# Mutating a minibinder against ribonuclease VapC

The target is the bacterial ribonuclease VapC.

Target sequence: MENRRILIDTSILIDYYRKKDKEKTLLYKLIQNYKLSISTITEFEYIVGFQNKDLDFGYSFLKFVEILDFDSNCVRVSRRIYNDLKKENKLIELPDIFIAATALSNNLKLATFNIQHFERIKELNLIKSL

Starting minibinder sequence: MLEYMLEKGFSKEEILAAVRARTKRLLKERKDEEQRDGLYINMAMLERIEKEGKELTPDQIQTLRHIVEYLREVEESLKAQ

Predicted complex (target, then binder):
């Protein structure tokens, strides 16, 4: 397969659902160019946001993305990120650390609108534009 | 439709055109916001598949199966209205 893989977070998904012009969203453009993945943290954040009546649609989207487990290597990477950020007094929310660790553990770029938090993790490759 | 076209040796271009046309027709007819969201995702997936080589790969065929399954679900919901 010639697809390039990337990780997206919940902010990319929220933007897609909030905007009426779907073809102009970043998610739409990313799907056209990459095979998308999400962390299990993003999976939870995504699913918990649906009412029971909308849950079938929520799961339909997940058929099109690769879901990456938060394994022991992700834990070790998360600890490293946490300690580095704490030392610099630049801590971010734990879910974001876990998402970043997932990206790093899988050698993936991350697409997100939460640039201010993720750019604090210097080894993380962010997709800023297409 | 997809399994028939694969069995009969239709080209990647022909298969994508058929699935895209079906998706666009439903997108034109469908008012349900969530189903429309899914149909736009289908359109984006079809564009990616079109860009990626001249022949359908097993992964691309599996993606097409998911797309067609979703189209069938939307069509069935239209009949129930």
């Amino acid at each position: 397969m010639e697809n390039r893989r990337i990780l997206i977070d919940t902010s990319i998904l929220i933007d897609y659902y909030r905007k009426k012009d779907k073809e102009k969203t970043l998610l739409y453009k990313l799907i056209q160019n990459y095979k998308l993945s999400i962390s299990t943290i993003t999976e939870f954040e995504y699913i918990v946001g649906f009412q029971n009546k909308d849950l079938d649609f929520g799961y339909s989207f997940l058929k099109f993305v690769e879901i990456l487990d938060f394994d022991s290597n992700c834990v070790r990477v998360s600890r490293r990120i946490y300690n580095d950020l704490k030392k610099e007094n630049k801590l971010i929310e734990l879910p974001d650390i876990f998402i970043a660790a997932t990206a790093l553990s899988n050698n993936l770029k991350l697409a997100t609108f939460n640039i201010q938090h993720f750019e604090r993790i210097k080894e993380l490759n962010l997709i800023k534009s297409l | 439709m997809l399994e028939y076209m694969l069995e009969k040796g239709f080209s990647k271009e022909e298969i994508l055109a058929a699935v895209r046309a079906r998706t666009k027709r439903l997108l034109k007819e469908r008012k349900d916001e969530e189903q429309r969201d899914g149909l736009y995702i289908n359109m984006a997936m079809l564009e990616r598949i079109e860009k990626e080589g001249k022949e359908l790969t097993p992964d691309q065929i599996q993606t097409l199966r998911h797309i067609v399954e979703y189209l069938r679900e939307v069509e069935e919901s239209l009949k129930a209205q």

All structures and effects described here are model predictions, and none has been checked by experiment.

## The middle of helix 3

The first variant carries A44G. Binder A44, in helix 3, rests against target Y28 and I31. The variant is predicted to bind more weakly than the starting design, which is retained. No reliable bound arrangement emerges, but glycine probably costs both a packing methyl group and some helix stability.

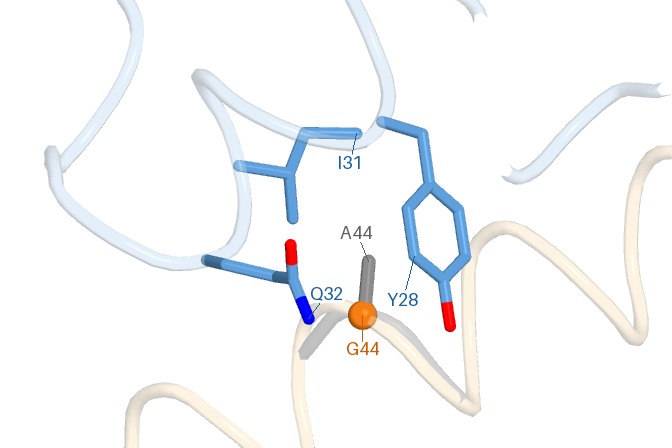
A44G is overlaid on the earlier pose, with the old residue in gray, the new one in orange and target Y28, I31 and Q32 in blue. These views use one predicted model apiece and draw its polar contacts as dashes; a bond that most other predictions lack is treated as absent in the text.

## The loop and helix 4

T57L changes a binder loop residue that makes no steady contact with the target. The predicted effect is negative. The variant's placement is uncertain, and contacts do not explain the loss.

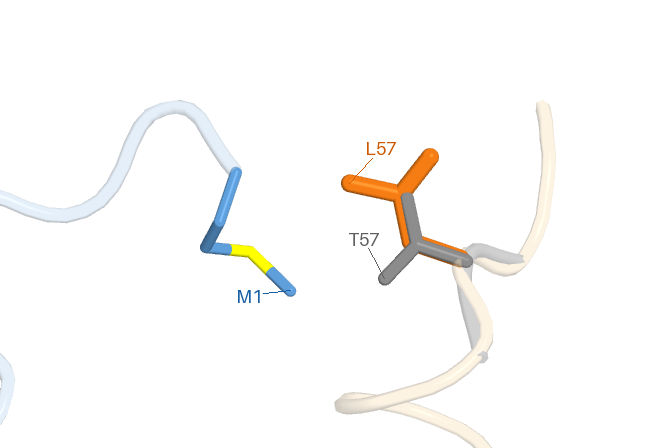
T57L is overlaid on the earlier pose, with target M1.

E52R reverses a charge in the same loop, where the glutamate only grazes target M1 and E2. This mutation is expected to hurt. With no dependable model of the complex, the cause remains unclear.

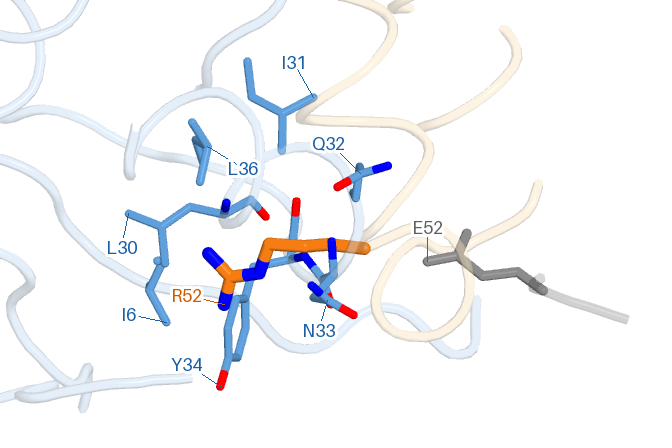
E52R is overlaid on the earlier pose, with target residues including Q32, N33 and Y34.

In helix 4, H66Y replaces a histidine that lies against target F64. The variant is predicted to bind more weakly, so the starting design remains the best design so far. Its binding geometry is unresolved, though the larger ring may fit poorly beside F64.

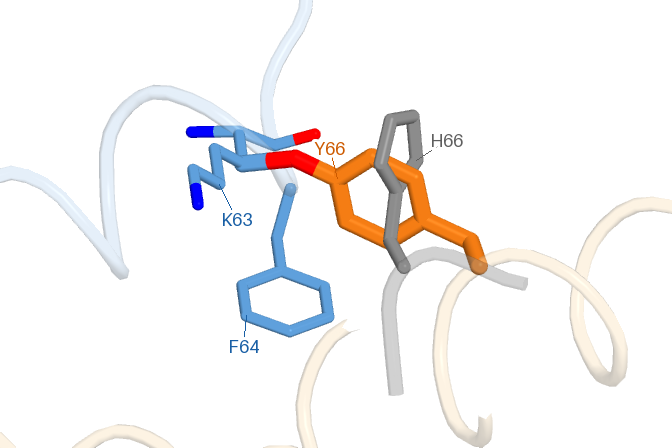
H66Y is shown with target K63 and F64.

## Helix 3 near target Y16 and I31

Binder D37 forms a backbone hydrogen bond with target Y16, touches Y16 and F57, and makes a salt bridge with K22. With D37S, the design is predicted to bind more tightly, and it becomes the best design so far. Serine keeps both interactions with Y16 but gives up F57 and K22, while binder E47 gains a hydrogen bond to target Y28. A small neutral residue may suit this aromatic patch because stripping water from a carboxylate can cost more than a salt bridge returns.

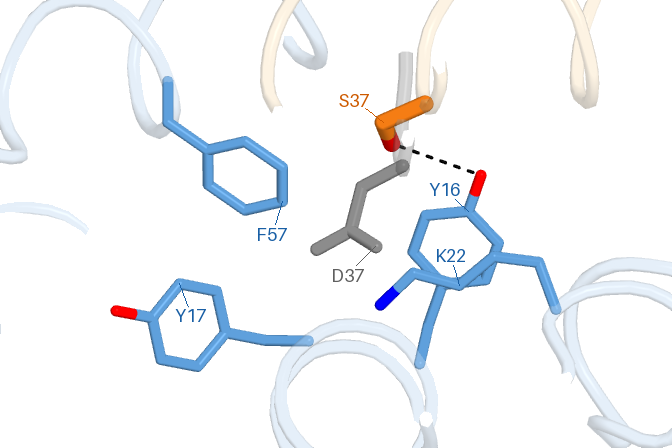
D37S is shown with target Y16, Y17, K22 and F57.

On this background, A44T enlarges the alanine that meets target Y28 and I31. The predicted effect is strongly negative, and alanine stays. The variant cannot be placed with confidence. Taken with A44G, the result suggests a close fit, with glycine too small and branched threonine too bulky. Both also favor helices less than alanine does.

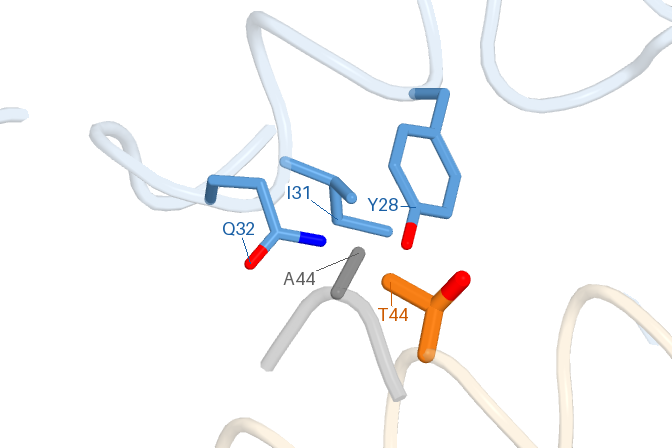
A44T is shown with target Y28, I31 and Q32.

I41D alters the binder isoleucine nestled among target Y16, I31, F61 and F64. This variant is predicted to bind far more weakly. It yields no trustworthy complex, but the likely problem is a charge placed in a hydrophobic pocket.

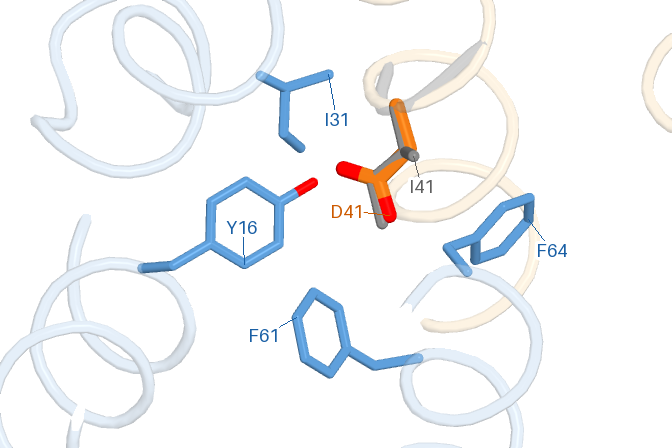
I41D is overlaid on the earlier pose, with target Y16, I31, F61 and F64.

I41E puts a longer acidic side chain in place of the same pocket-filling isoleucine. It is expected to hurt greatly, so I41 stays. Again the bound arrangement is uncertain. An extra methylene apparently cannot offset the cost of burying a carboxylate and losing nonpolar packing.

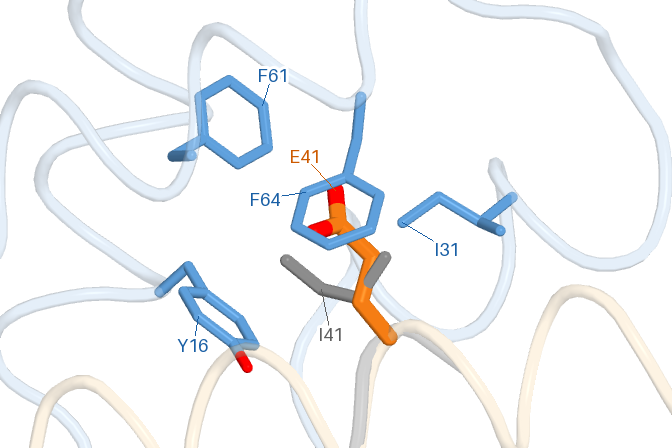
I41E is overlaid on the earlier pose, with target Y16, I31, F61 and F64.

## Toward the ends of helix 3

E34I replaces a glutamate that leans on target F57. The predicted effect is positive, and the mutation joins D37S. Isoleucine keeps the F57 contact, probably offering the ring a better nonpolar partner, and removes a negative charge that lay near target D54 in the starting design. Elsewhere, binder Y40 gains contact with target Y28 and binder I41 with target F57, while binder E47 loses hydrogen bonds to target Y28 and Q32.

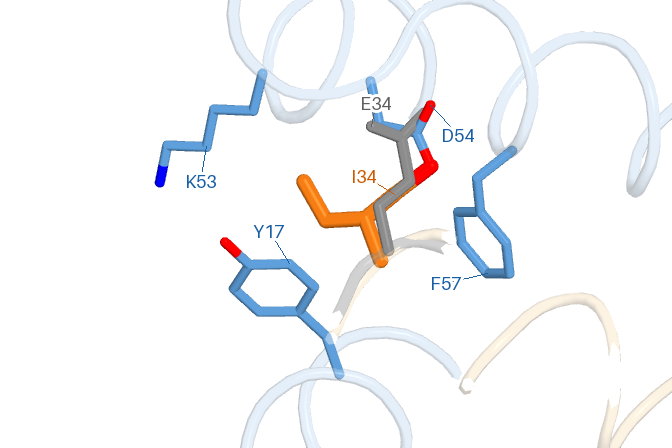
E34I is shown with target Y17, K53, D54 and F57, with the old binder overlaid on the new pose.

E47D shortens a binder side chain that now simply rests against target Q32. The variant is predicted to bind more tightly and becomes the best design so far. Aspartate forms a hydrogen bond with Q32, and binder D59 in helix 4 gains a salt bridge with target K35. The shorter chain may hold the same charge in a better position, with less flexibility to lose on binding.

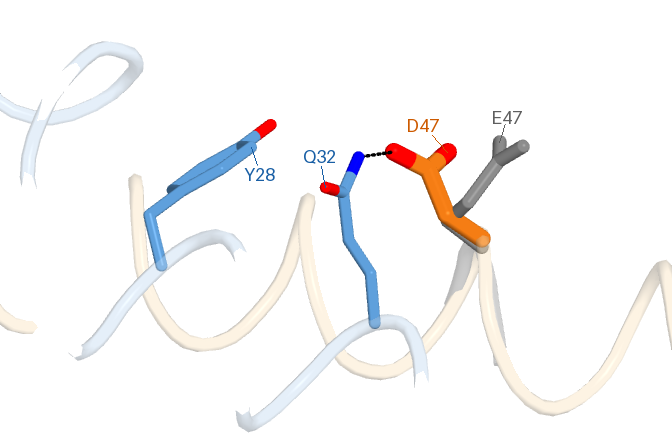
E47D is shown with target Y28 and Q32.

S37D restores the starting residue where serine touches target Y16 and shares a backbone hydrogen bond with it. The reversal is expected to hurt, and serine is kept. Aspartate preserves those interactions and recovers both the contact with target F57 and the salt bridge with K22. More contacts need not make a better design, and the cost of partly burying a charge again offers an explanation.

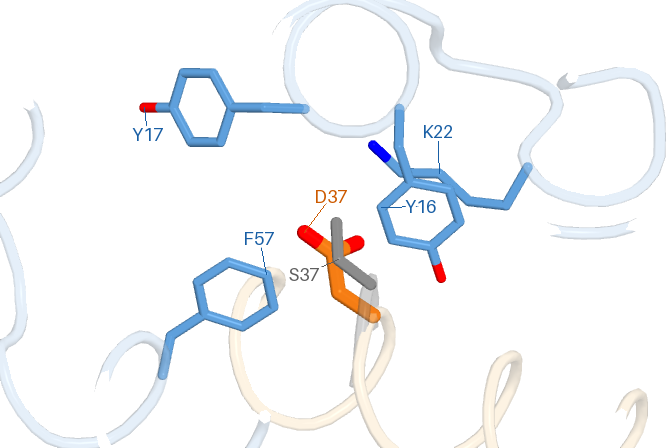
S37D is shown with target Y16, Y17, K22 and F57.

R48Y replaces an arginine that donates hydrogen bonds to the backbone of target I31 and Y34 and lies along I31, Q32 and Y34. The predicted effect is negative. Tyrosine touches target Q32, N33 and Y34 but makes neither hydrogen bond, which suggests that arginine's flexible reach and donor groups matter more here than aromatic surface.

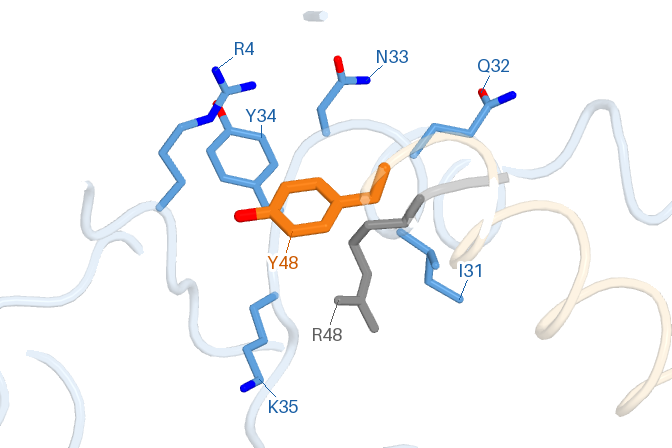
R48Y is shown with target residues including I31, Q32, N33 and Y34.

## The central turns of helix 3

M43F changes a binder methionine that only brushes target Y28. The variant is predicted to bind more weakly. Phenylalanine makes similarly marginal contact with Y28, so the interface offers no clear explanation.

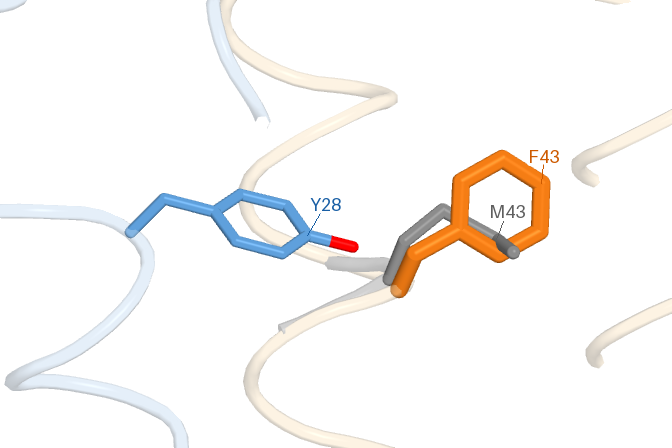
M43F is shown with target Y28.

S37M puts a long nonpolar side chain in place of the serine beside target Y16. It is expected to hurt considerably. Methionine keeps the Y16 contact and backbone hydrogen bond and also reaches target Y17 and F61, but it may crowd the site. Serine's advantage over both aspartate and methionine suggests a position that prefers to be small as well as uncharged.

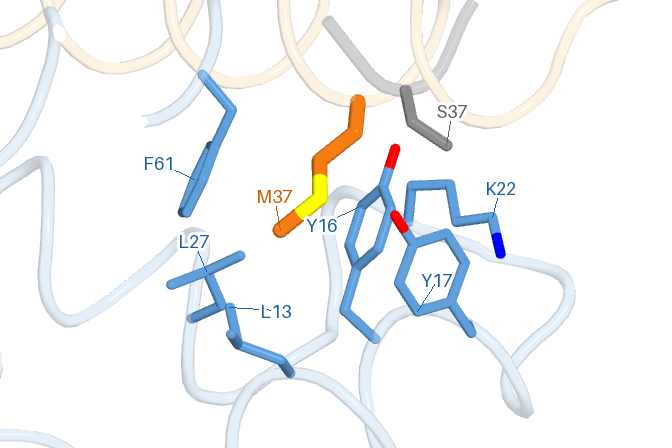
S37M is shown with target residues including Y16, Y17 and F61.

M45N replaces a methionine that contacts target I31 and F64. This mutation is expected to help, and it is carried forward with D37S, E34I and E47D. Asparagine retains only the I31 contact, so the contacts alone do not account for the gain. A shorter side chain might let its neighbors settle more comfortably around F64.

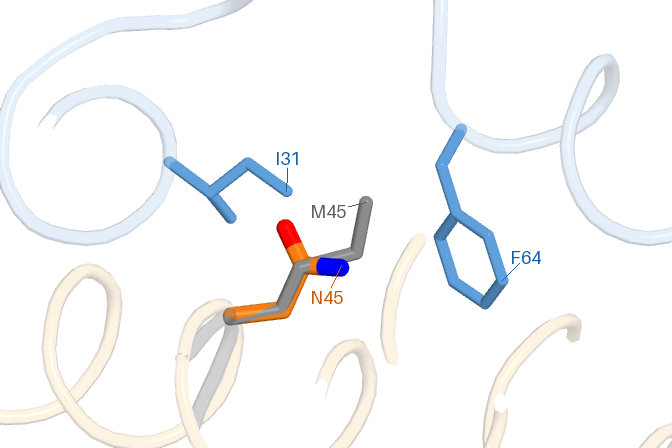
M45N is shown with target I31 and F64.

Y40D removes a binder ring that lies across target K22, E23 and Y28. The variant is predicted to bind much more weakly, and tyrosine stays. Aspartate still touches K22 and Y28, but brings its negative charge close to E23. Repulsion and the loss of a broad packing surface probably both contribute.

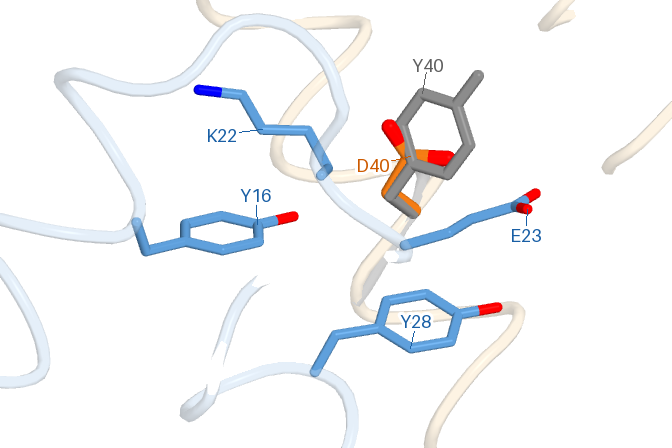
Y40D is shown with target Y16, K22, E23 and Y28.

## The whole interface

The best design overall carries E34I+D37S+M45N+E47D. It is predicted to bind far more tightly than the starting design, and its interface is modelled with confidence.

Final sequence: MLEYMLEKGFSKEEILAAVRARTKRLLKERKDEIQRSGLYINMANLDRIEKEGKELTPDQIQTLRHIVEYLREVEESLKAQ

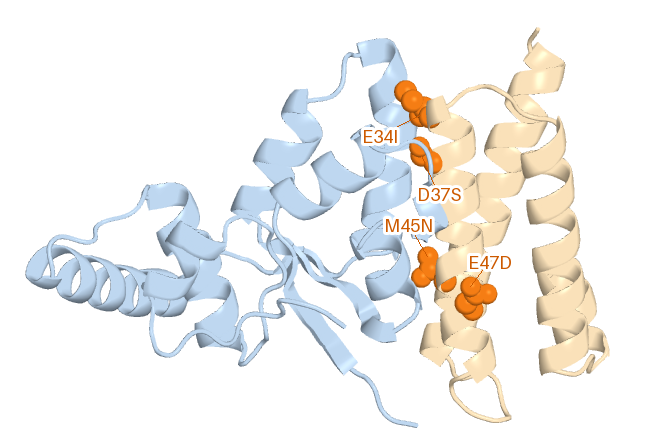
The final complex shows the target in pale blue and the binder in pale orange, with the side chains changed by E34I+D37S+M45N+E47D as orange spheres.

Against VapC, the predictions favor a binder whose helix 3 presents a closely fitted, largely nonpolar center. Hydrophobic I41 fills the pocket of target Y16, I31, F61 and F64, small A44 fits against Y28 and I31, and aromatic Y40 covers K22, E23 and Y28. Nearby, the favored choices are a nonpolar residue at binder position 34 facing target F57, a small neutral one at 37 beside target Y16, and asparagine over methionine at 45.

Polar contacts border this center. Binder D47 hydrogen-bonds to target Q32, R48 to the backbone of target I31, and K51 to target Q32 and N33. Helix 4 places T63, H66 and I67 around target F64, and its D59 and E69 form salt bridges with target K35 and K63, although only H66 is varied in that helix.

The predictions argue most strongly against acidic residues at binder positions 40 and 41 and against added bulk at 37 and 44. They also disfavor glycine at 44, aspartate at 37, tyrosine at 48 or 66, and the peripheral mutations M43F, E52R and T57L.